# Redesigning an antibody Fv against a PTS transporter IIB subunit

The target is the PTS mannose/fructose/sorbose transporter subunit IIB from Erysipelotrichaceae.

Target sequence: MQKVLISEIHQNREEETRMIRLLRIDERLIHGQVATTWTRQLGVNAIVVANDEAADNELVTMTLRMAAPPGIRVAVKNLRGAVNLLNDKRIADMKILIVADKPKDALELVRQVPGIPSVNIGNFGRVGDRHQRRSLTENFSASEEELEQLREMAELVRCEVQVLPTLPKRDLKQFL

Starting heavy chain (HC) and light chain (LC), each numbered sequentially: VH: EVQLVESGGGLVQPGGSLRLSCAASGFTLSKFWIHWVRQAPGKGLEWVASIYKGNDSISYADSVKGRFTISADTSKNTAYLQMNSLRAEDTAVYYCARPYQRALGYWGQGTLVTVSS VL: DIQMTQSPSSLSASVGDRVTITCRASQSIGNNLAWYQQKPGKAPKLLIYSADTLQSGVPSRFSGSRSGTDFTLTISSLQPEDFATYYCQQYYSSTLTFGQGTKVEIK

Predicted complex (target, then binder):
């Protein structure tokens, strides 16, 4: 028992010491079965929503908390607050999915949070004015400004297109 | 093309001051962390200071805290290292660097600082 | 601060030899480790990031690996242009730290 337990602890500690599992770009932030599948796949116990507008709106914050699966803690922070939280060593034992709703915010998080291992490109560009955006994938559209943000982000961190965990990963650079 | 060019090195007496410049081209400096790394003659690499001008985040090595000040001027696309109260052990080639995939992917060619009586 | 202990401090090898350099972190850093090559009078050059990922333009004879807090740079068949000093560096924390360096000399 002790030998097996010690071996399992060593392997699990290496995986479990990585606090931040992923940063996902999704224009709906936390929603439906997509949020459920990602939290299960990543083995997270918390979601940090980094969004200025949501953090300033109690109804939106409550809606996001209700959209998360049972047992998953949700912190809704403005961008500065998210950076401060994610760099705080006192929560290093948490397992966190970060969600942002646009490339601009994701890029800033990557710049300021060195613990982000990769960025997942989920859904973006179908909400709002789509005239200035071109389709990069079936689920992701970007303006020229957003494309530049994505190019800069891809210089800093691995970026992969994958709407659901069961789909093949595609390197974002292939679409830029 | 991403380029970093250091300047401002030279000979200075102990207790003196010197300001180094890191001129960036091919990218907007305020959008990335900029690092200063030094190397004493015949010795290894030592990180000195970092700045992210986008939100004024700054970090220093313990060996230079209180003596060195890192800054940036976005209008000139240039980072600076103000070095005060210089000591002989600050003698080194000073490099500036920018990240690529979180590692230091882009380096300048360095500028030599010699602190000697 | 996270200490990076690099070994050996120097080595001599012949062209064609397999060369292994190791680096140990004083705590877990995940894959947040880079390897640099530096030739005399030149700036360091990034070889490997994320512990095992080759930078563009780096020859495939270079490889990196990780086992826990132990990291290895391997040159599978040493070439004359590979004599240089090699450094590991962690970027897990905001206080970046380098190994002491390994000088590789050609016999």

Every structure and outcome here comes from a computational prediction, with no laboratory measurement behind it.

## Design 1: HC K31S and Y106K

HC Lys31 forms a salt bridge with target Glu152, lies against target Arg111 and hydrogen-bonds to it through its own backbone. HC Tyr106 hydrogen-bonds to target Glu155. With serine and lysine in their places, predicted binding is weaker.

No reliable pose emerges, but removing the partners of two glutamates is a plausible cause. The starting antibody remains the current lead.

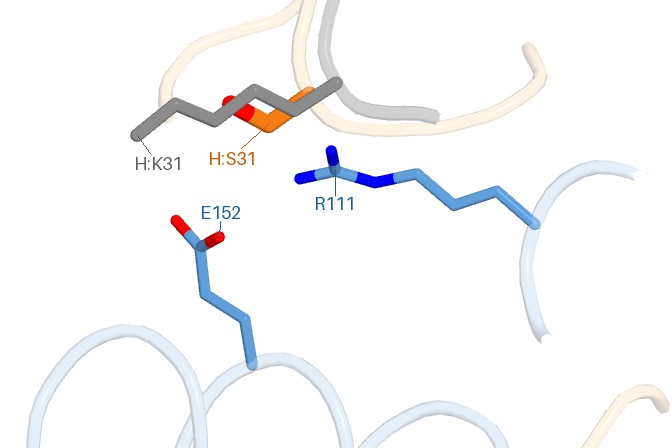
HC K31S beside target Arg111 and Glu152, with the old side chain gray, the new one orange and target residues blue. Throughout, dashed lines are the polar contacts of just the one model drawn; some don't hold up in repeat predictions, and the text doesn't count them.

## Design 2: HC F32Y

HC Phe32 rests against target Glu152 and Leu156, and this swap adds a hydroxyl to its ring. The predicted effect is positive, making this the current lead.

The pose shifts, and Tyr32 keeps only the Leu156 contact. The contacts alone do not explain the gain.

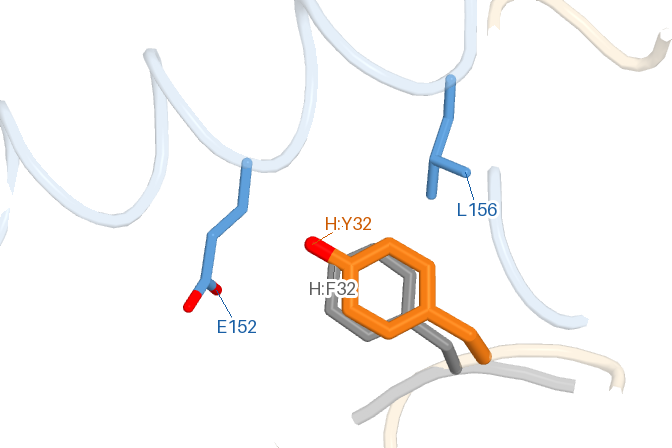
HC F32Y with target Glu152 and Leu156.

## Design 3: HC Y100N and Q101W

In CDR-H3, HC Tyr100 touches target Glu155 and hydrogen-bonds to Lys173, while HC Gln101 bonds to the target backbone at Ala154, Glu155, Val157 and Arg158. Predicted binding is greatly reduced by the swaps, so both are dropped.

The pose is uncertain. Tryptophan probably cannot reproduce the bonds of glutamine's amide, and asparagine offers less packing surface than tyrosine.

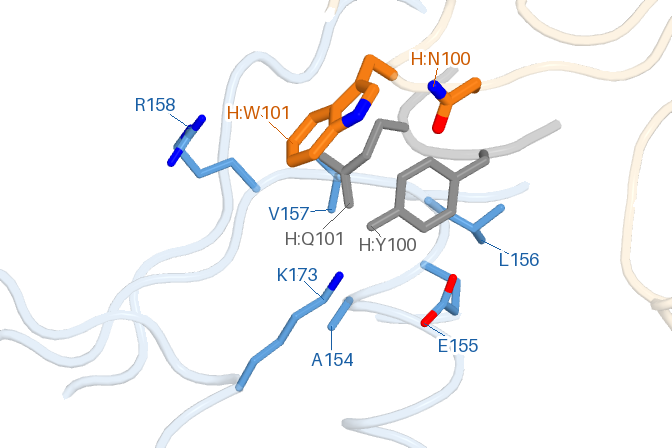
HC Y100N and Q101W with target Ala154 through Arg158 and Lys173.

## Design 4: LC N32F and S93T

Neither LC Asn32 nor LC Ser93 has a lasting contact with the target. With phenylalanine and threonine there, the design is expected to be a stronger binder and becomes the current lead.

Phe32 now lies against the target loop of Gly115, Ile116 and Pro117, while Thr93 gains no steady partner. The added nonpolar packing may explain the result, although neither swap is tested alone.

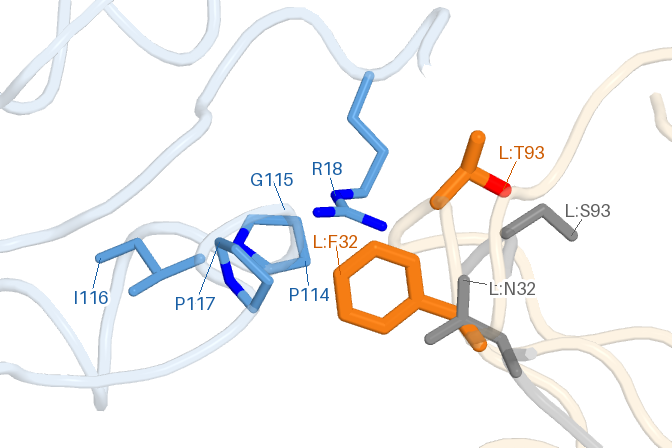
LC N32F and S93T with target Arg18 and Pro114 through Pro117.

## Design 5: HC Y52G, LC S28F and LC Y92W

HC Tyr52 hydrogen-bonds to target Glu108 and nestles against Glu108, Arg111 and Gln112. LC Ser28 grazes target Thr17, and LC Tyr92 brushes target Met19, Pro114 and Gly115. Predicted binding is much weaker after the swaps, and the current lead stays.

The complex cannot be modelled with confidence. Glycine removes a ring that covered the target helix, though the bulkier LC residues could also contribute.

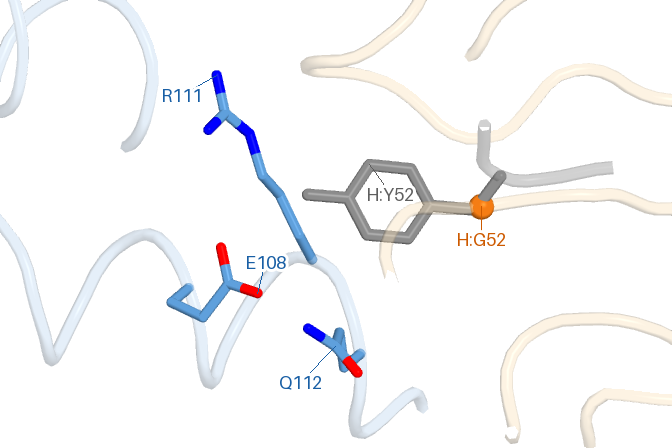
HC Y52G with target Glu108, Arg111 and Gln112.

## Design 6: HC Y52W, HC R102L and LC Y92G

Alongside helix-facing HC Tyr52 and lightly engaged LC Tyr92, this design changes HC Arg102. Its side chain hydrogen-bonds to the backbone of target Val110, Val113 and Pro114, and its main chain to that of Leu156. The predicted effect is strongly negative, and nothing is kept.

There is no dependable pose to inspect. Leucine's side chain cannot form hydrogen bonds, which is one possible cause.

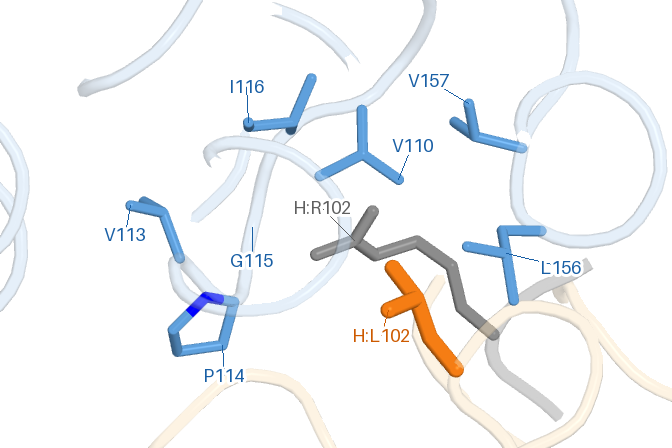
HC R102L with target Val110, Val113, Pro114 and Leu156.

## Design 7: HC R102L and LC Y92Q

Leucine again replaces the backbone-binding HC Arg102, and glutamine replaces LC Tyr92 near target Met19, while HC Tyr52 stays. This pair is predicted to be very harmful and is discarded.

The pose is again unresolved, even with Tyr52 intact. That points toward a need for a polar side chain at HC 102, although LC 92 changes in both designs.

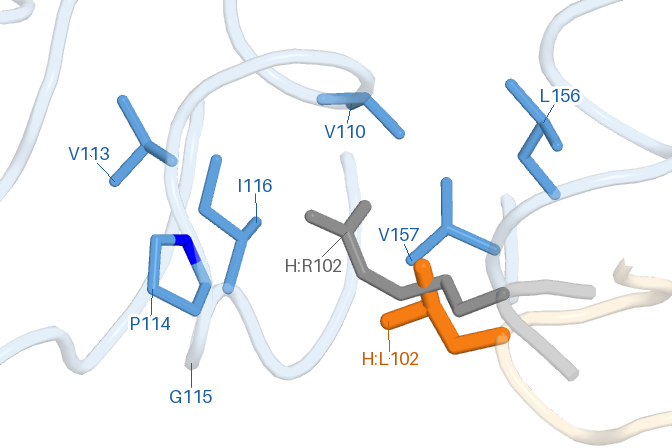
HC R102L amid target Val110, Val113 through Ile116, Leu156 and Val157.

## Design 8: HC Y52T and P99I

HC Tyr52 covers the target helix around Arg111, and HC Pro99 touches target Leu156. With threonine and isoleucine, the antibody is expected to be a far weaker binder, so the current lead holds.

No trustworthy pose results. Threonine may be too short to replace the ring, and losing proline may loosen CDR-H3.

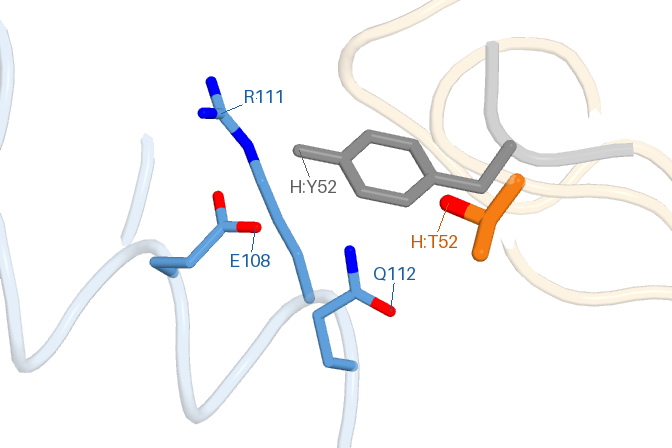
HC Y52T with target Glu108, Arg111 and Gln112.

## Design 9: HC Y52H and LC Y92M

Histidine replaces HC Tyr52, the partner of target Glu108, and methionine replaces LC Tyr92 at the edge of target Met19. Predicted binding is sharply reduced, and neither swap survives.

The antibody's placement is uncertain. Histidine keeps a ring but perhaps lacks the reach of tyrosine's hydroxyl, and methionine's share is unknown.

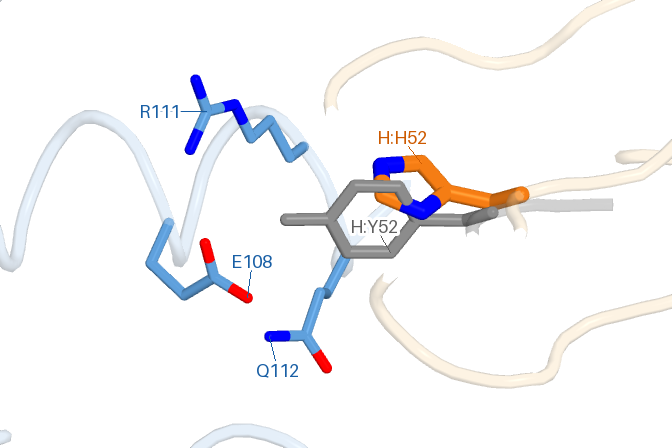
HC Y52H with target Glu108, Arg111 and Gln112.

## Design 10: HC N55A and LC Y92F

HC Asn55 touches and hydrogen-bonds to target Gln112, while LC Tyr92 skims target Met19, Pro114 and Gly115. Both swaps remove polar groups. Predicted binding is greatly improved, and this becomes the current lead.

Ala55 still touches Gln112, Phe92 settles against Gly115, and HC Arg102 loses its packing against Pro114. The deleted groups may have cost more to pull out of water than they returned, but the two effects cannot be separated.

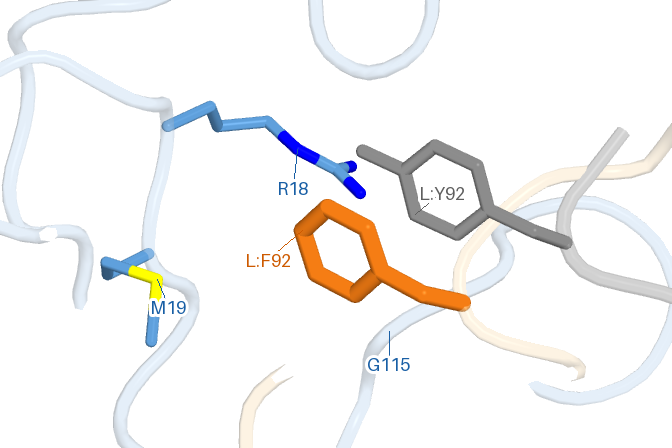
LC Y92F with target Arg18, Met19 and Gly115.

## Design 11: HC W33Q, HC R102Q and LC S94A

HC Trp33 hydrogen-bonds to the target backbone at Arg111, as HC Arg102 does at Val110, Val113 and Leu156. LC Ser94 just reaches target Pro114. Together the swaps are predicted to be helpful, and all join the current lead.

Gln33 preserves the Arg111 bond, Gln102 bonds to the backbone of target Ile116 and Leu156, and Ala94 stays marginal. HC Pro99 loses its Leu156 contact, and HC Tyr100 its bond to target Lys173. Glutamine may satisfy the target backbone with less bulk, while offering the side-chain donor that leucine lacked at HC 102.

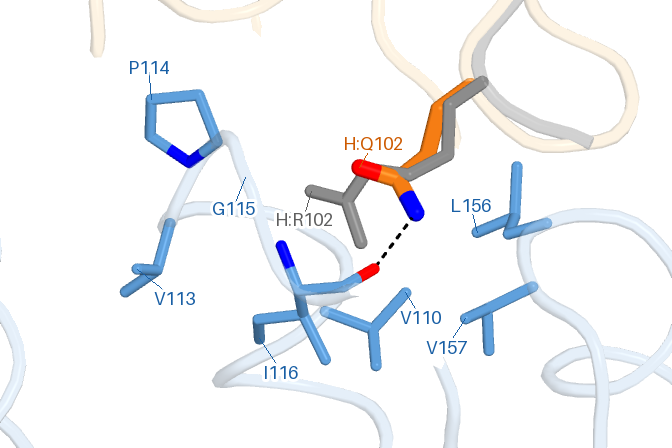
HC R102Q with target Val110, Val113, Ile116 and Leu156.

## Design 12: HC Y52W, LC Y91P and LC T93V

HC Tyr52 bonds to target Glu108, whereas LC Tyr91 and Thr93 only graze the target loop around Pro114. The predicted effect of replacing them is negative, leaving the current lead in place.

Trp52 covers the same helix residues without the Glu108 bond, and HC Lys31 stops packing against target Arg111. New contacts, including Val93 against target Thr17, apparently do not compensate. The missing bond may matter, as may proline's constraint on CDR-L3.

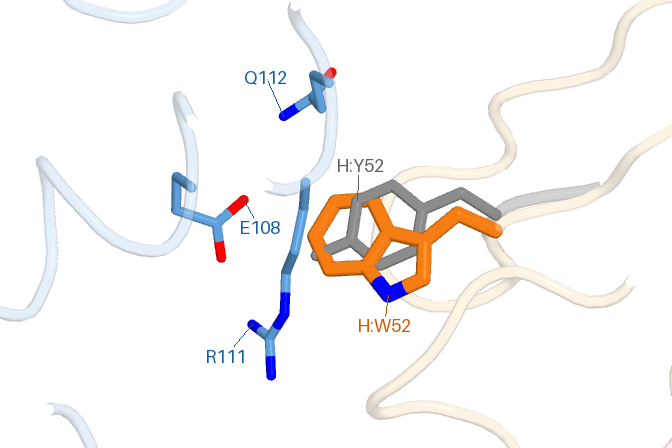
HC Y52W with target Glu108, Arg111 and Gln112.

## Design 13: LC F92L

In the current lead, LC Phe92 sits against target Thr17 and Met19. With leucine, predicted binding is essentially unchanged, and phenylalanine is retained.

Leu92 touches the same two residues, suggesting that this patch accepts a nonpolar side chain without needing a ring. Hydrogen bonds gained elsewhere, to target Gly115 and Thr17, bring no clear benefit.

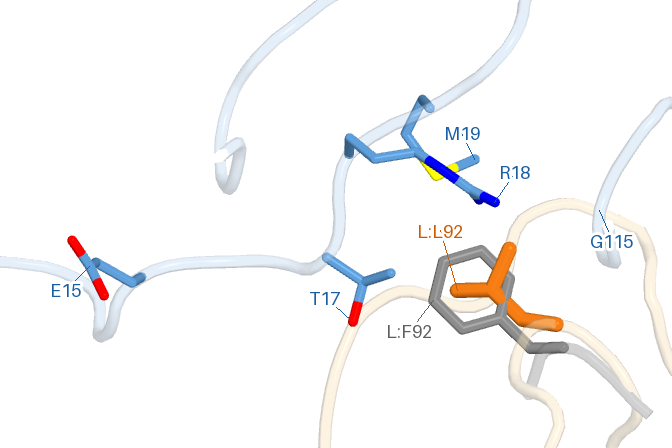
LC F92L with target Glu15, Thr17, Arg18, Met19 and Gly115.

## Design 14: HC K31D and LC Q27H

HC Lys31 pairs with target Glu152, and LC Gln27 leans on target Glu15. With aspartate and histidine, predicted binding is weaker, so both are set aside.

His27 keeps the Glu15 contact. Asp31 gains a salt bridge to target Arg111 but puts negative charge beside Glu152, and that repulsion probably outweighs the new pairing.

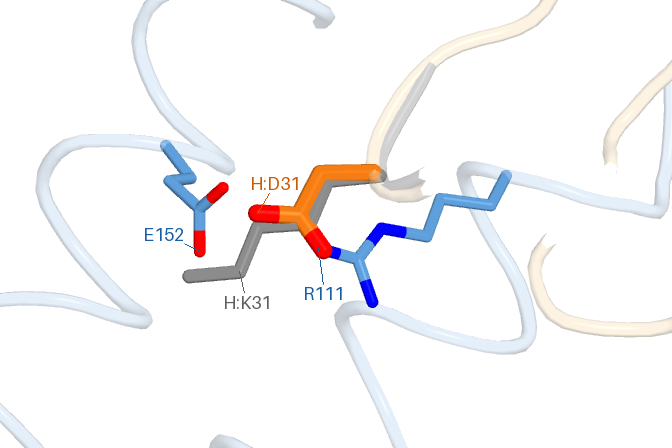
HC K31D with target Arg111 and Glu152.

## Design 15: HC Q33W, LC Q27I and LC G30L

HC Gln33 bonds to the backbone of target Arg111, LC Gln27 touches target Glu15, and LC Gly30 scarcely meets target Met19. The swapped design is expected to be a much weaker binder and is not pursued.

Trp33 keeps the backbone bond, but Ile27 has no stable partner. Leu30 takes up contact with Met19 as LC Phe92 loses it, so the two may compete for one surface.

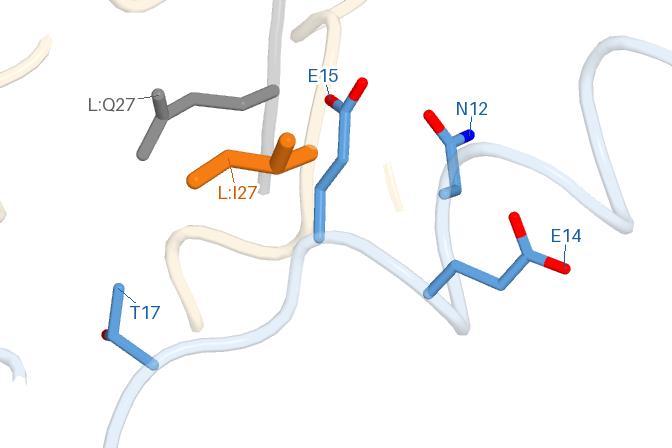
LC Q27I with target Asn12, Glu14, Glu15 and Thr17.

## Design 16: HC Q101Y and LC Q27K

HC Gln101 bonds to the target backbone at Ala154, Glu155 and Arg158, and LC Gln27 rests on target Glu15. These swaps are predicted to be very harmful, and the current lead stands.

Tyr101 reaches target Lys173 but gives up Arg158, while Lys27 only brushes target Thr17. Glu155 gains a bond from HC Tyr32 but loses HC Arg98 and Tyr100, and HC Gln102 loses its bond to target Leu156. As with tryptophan earlier, a large ring at HC 101 may unseat CDR-H3.

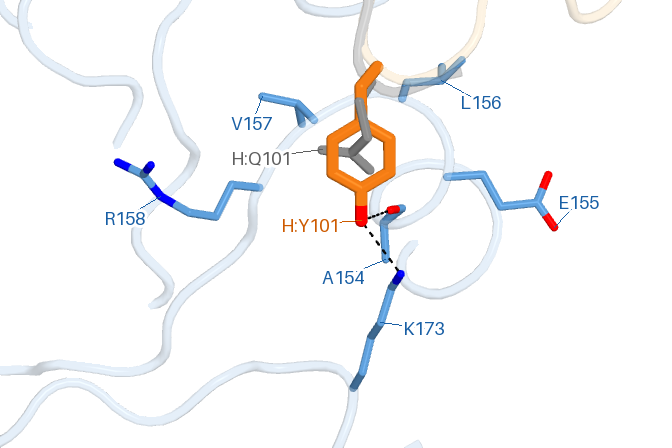
HC Q101Y with target Ala154 through Arg158 and Lys173.

## Design 17: HC Y100D

HC Tyr100 lies against target Glu155, and aspartate replaces it. Predicted binding is much weaker, so tyrosine stays.

Asp100 hardly contacts Glu155, which also loses its salt bridge to HC Arg98 and its hydrogen bond to HC Tyr106. Trading a ring for a like charge probably disrupts the whole cluster.

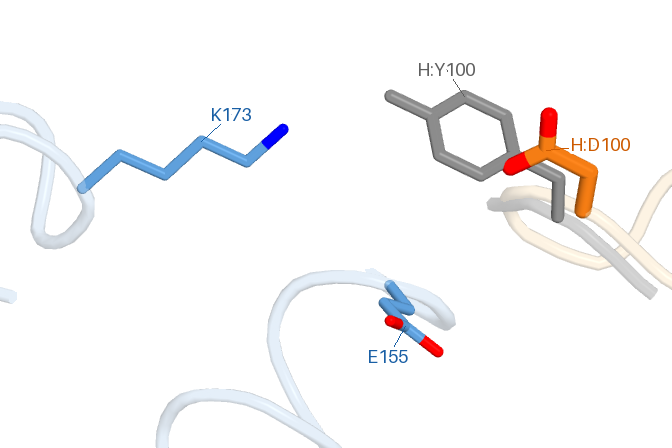
HC Y100D with target Glu155 and Lys173.

## The final design and what the target favors

Design 11 is the best overall, with far stronger predicted binding than the start and a confidently modelled interface. It carries HC F32Y, W33Q, N55A and R102Q, plus LC N32F, Y92F, S93T and S94A.

Final sequence: VH: EVQLVESGGGLVQPGGSLRLSCAASGFTLSKYQIHWVRQAPGKGLEWVASIYKGADSISYADSVKGRFTISADTSKNTAYLQMNSLRAEDTAVYYCARPYQQALGYWGQGTLVTVSS VL: DIQMTQSPSSLSASVGDRVTITCRASQSIGNFLAWYQQKPGKAPKLLIYSADTLQSGVPSRFSGSRSGTDFTLTISSLQPEDFATYYCQQYFTATLTFGQGTKVEIK

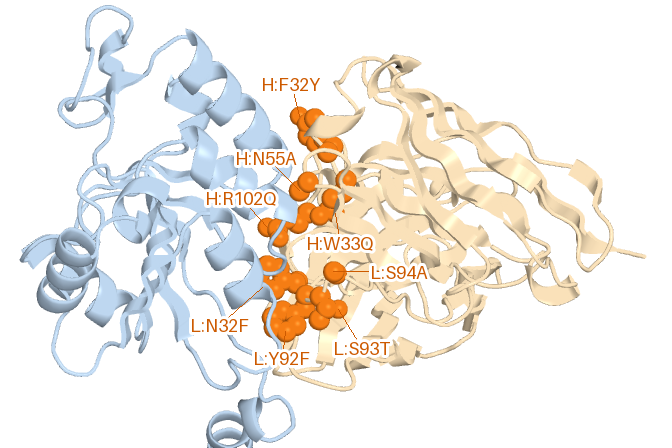
The final complex, with the target pale blue, the antibody pale orange and side chains that differ from the start as orange spheres.

The predictions favor a heavy chain that complements the target's acidic helices: Lys31 for target Glu152, Tyr52 for Glu108, and Arg98, Tyr100 and Tyr106 around Glu155. Glutamines at HC 33, 101 and 102 suit the exposed target backbone. Tyrosine is preferred to phenylalanine at HC 32, and alanine suffices at HC 55. From the light chain, they favor nonpolar packing, with Phe32 on target Gly115 through Pro117 and phenylalanine or leucine at LC 92 on Thr17 and Met19.

They disfavor acidic residues at HC 31 and 100, large rings at HC 101, leucine at HC 102, and the tested replacements of HC Tyr52 and LC Gln27. Of these, only HC Y100D is tested alone, so the other cautions are inferences from combined swaps.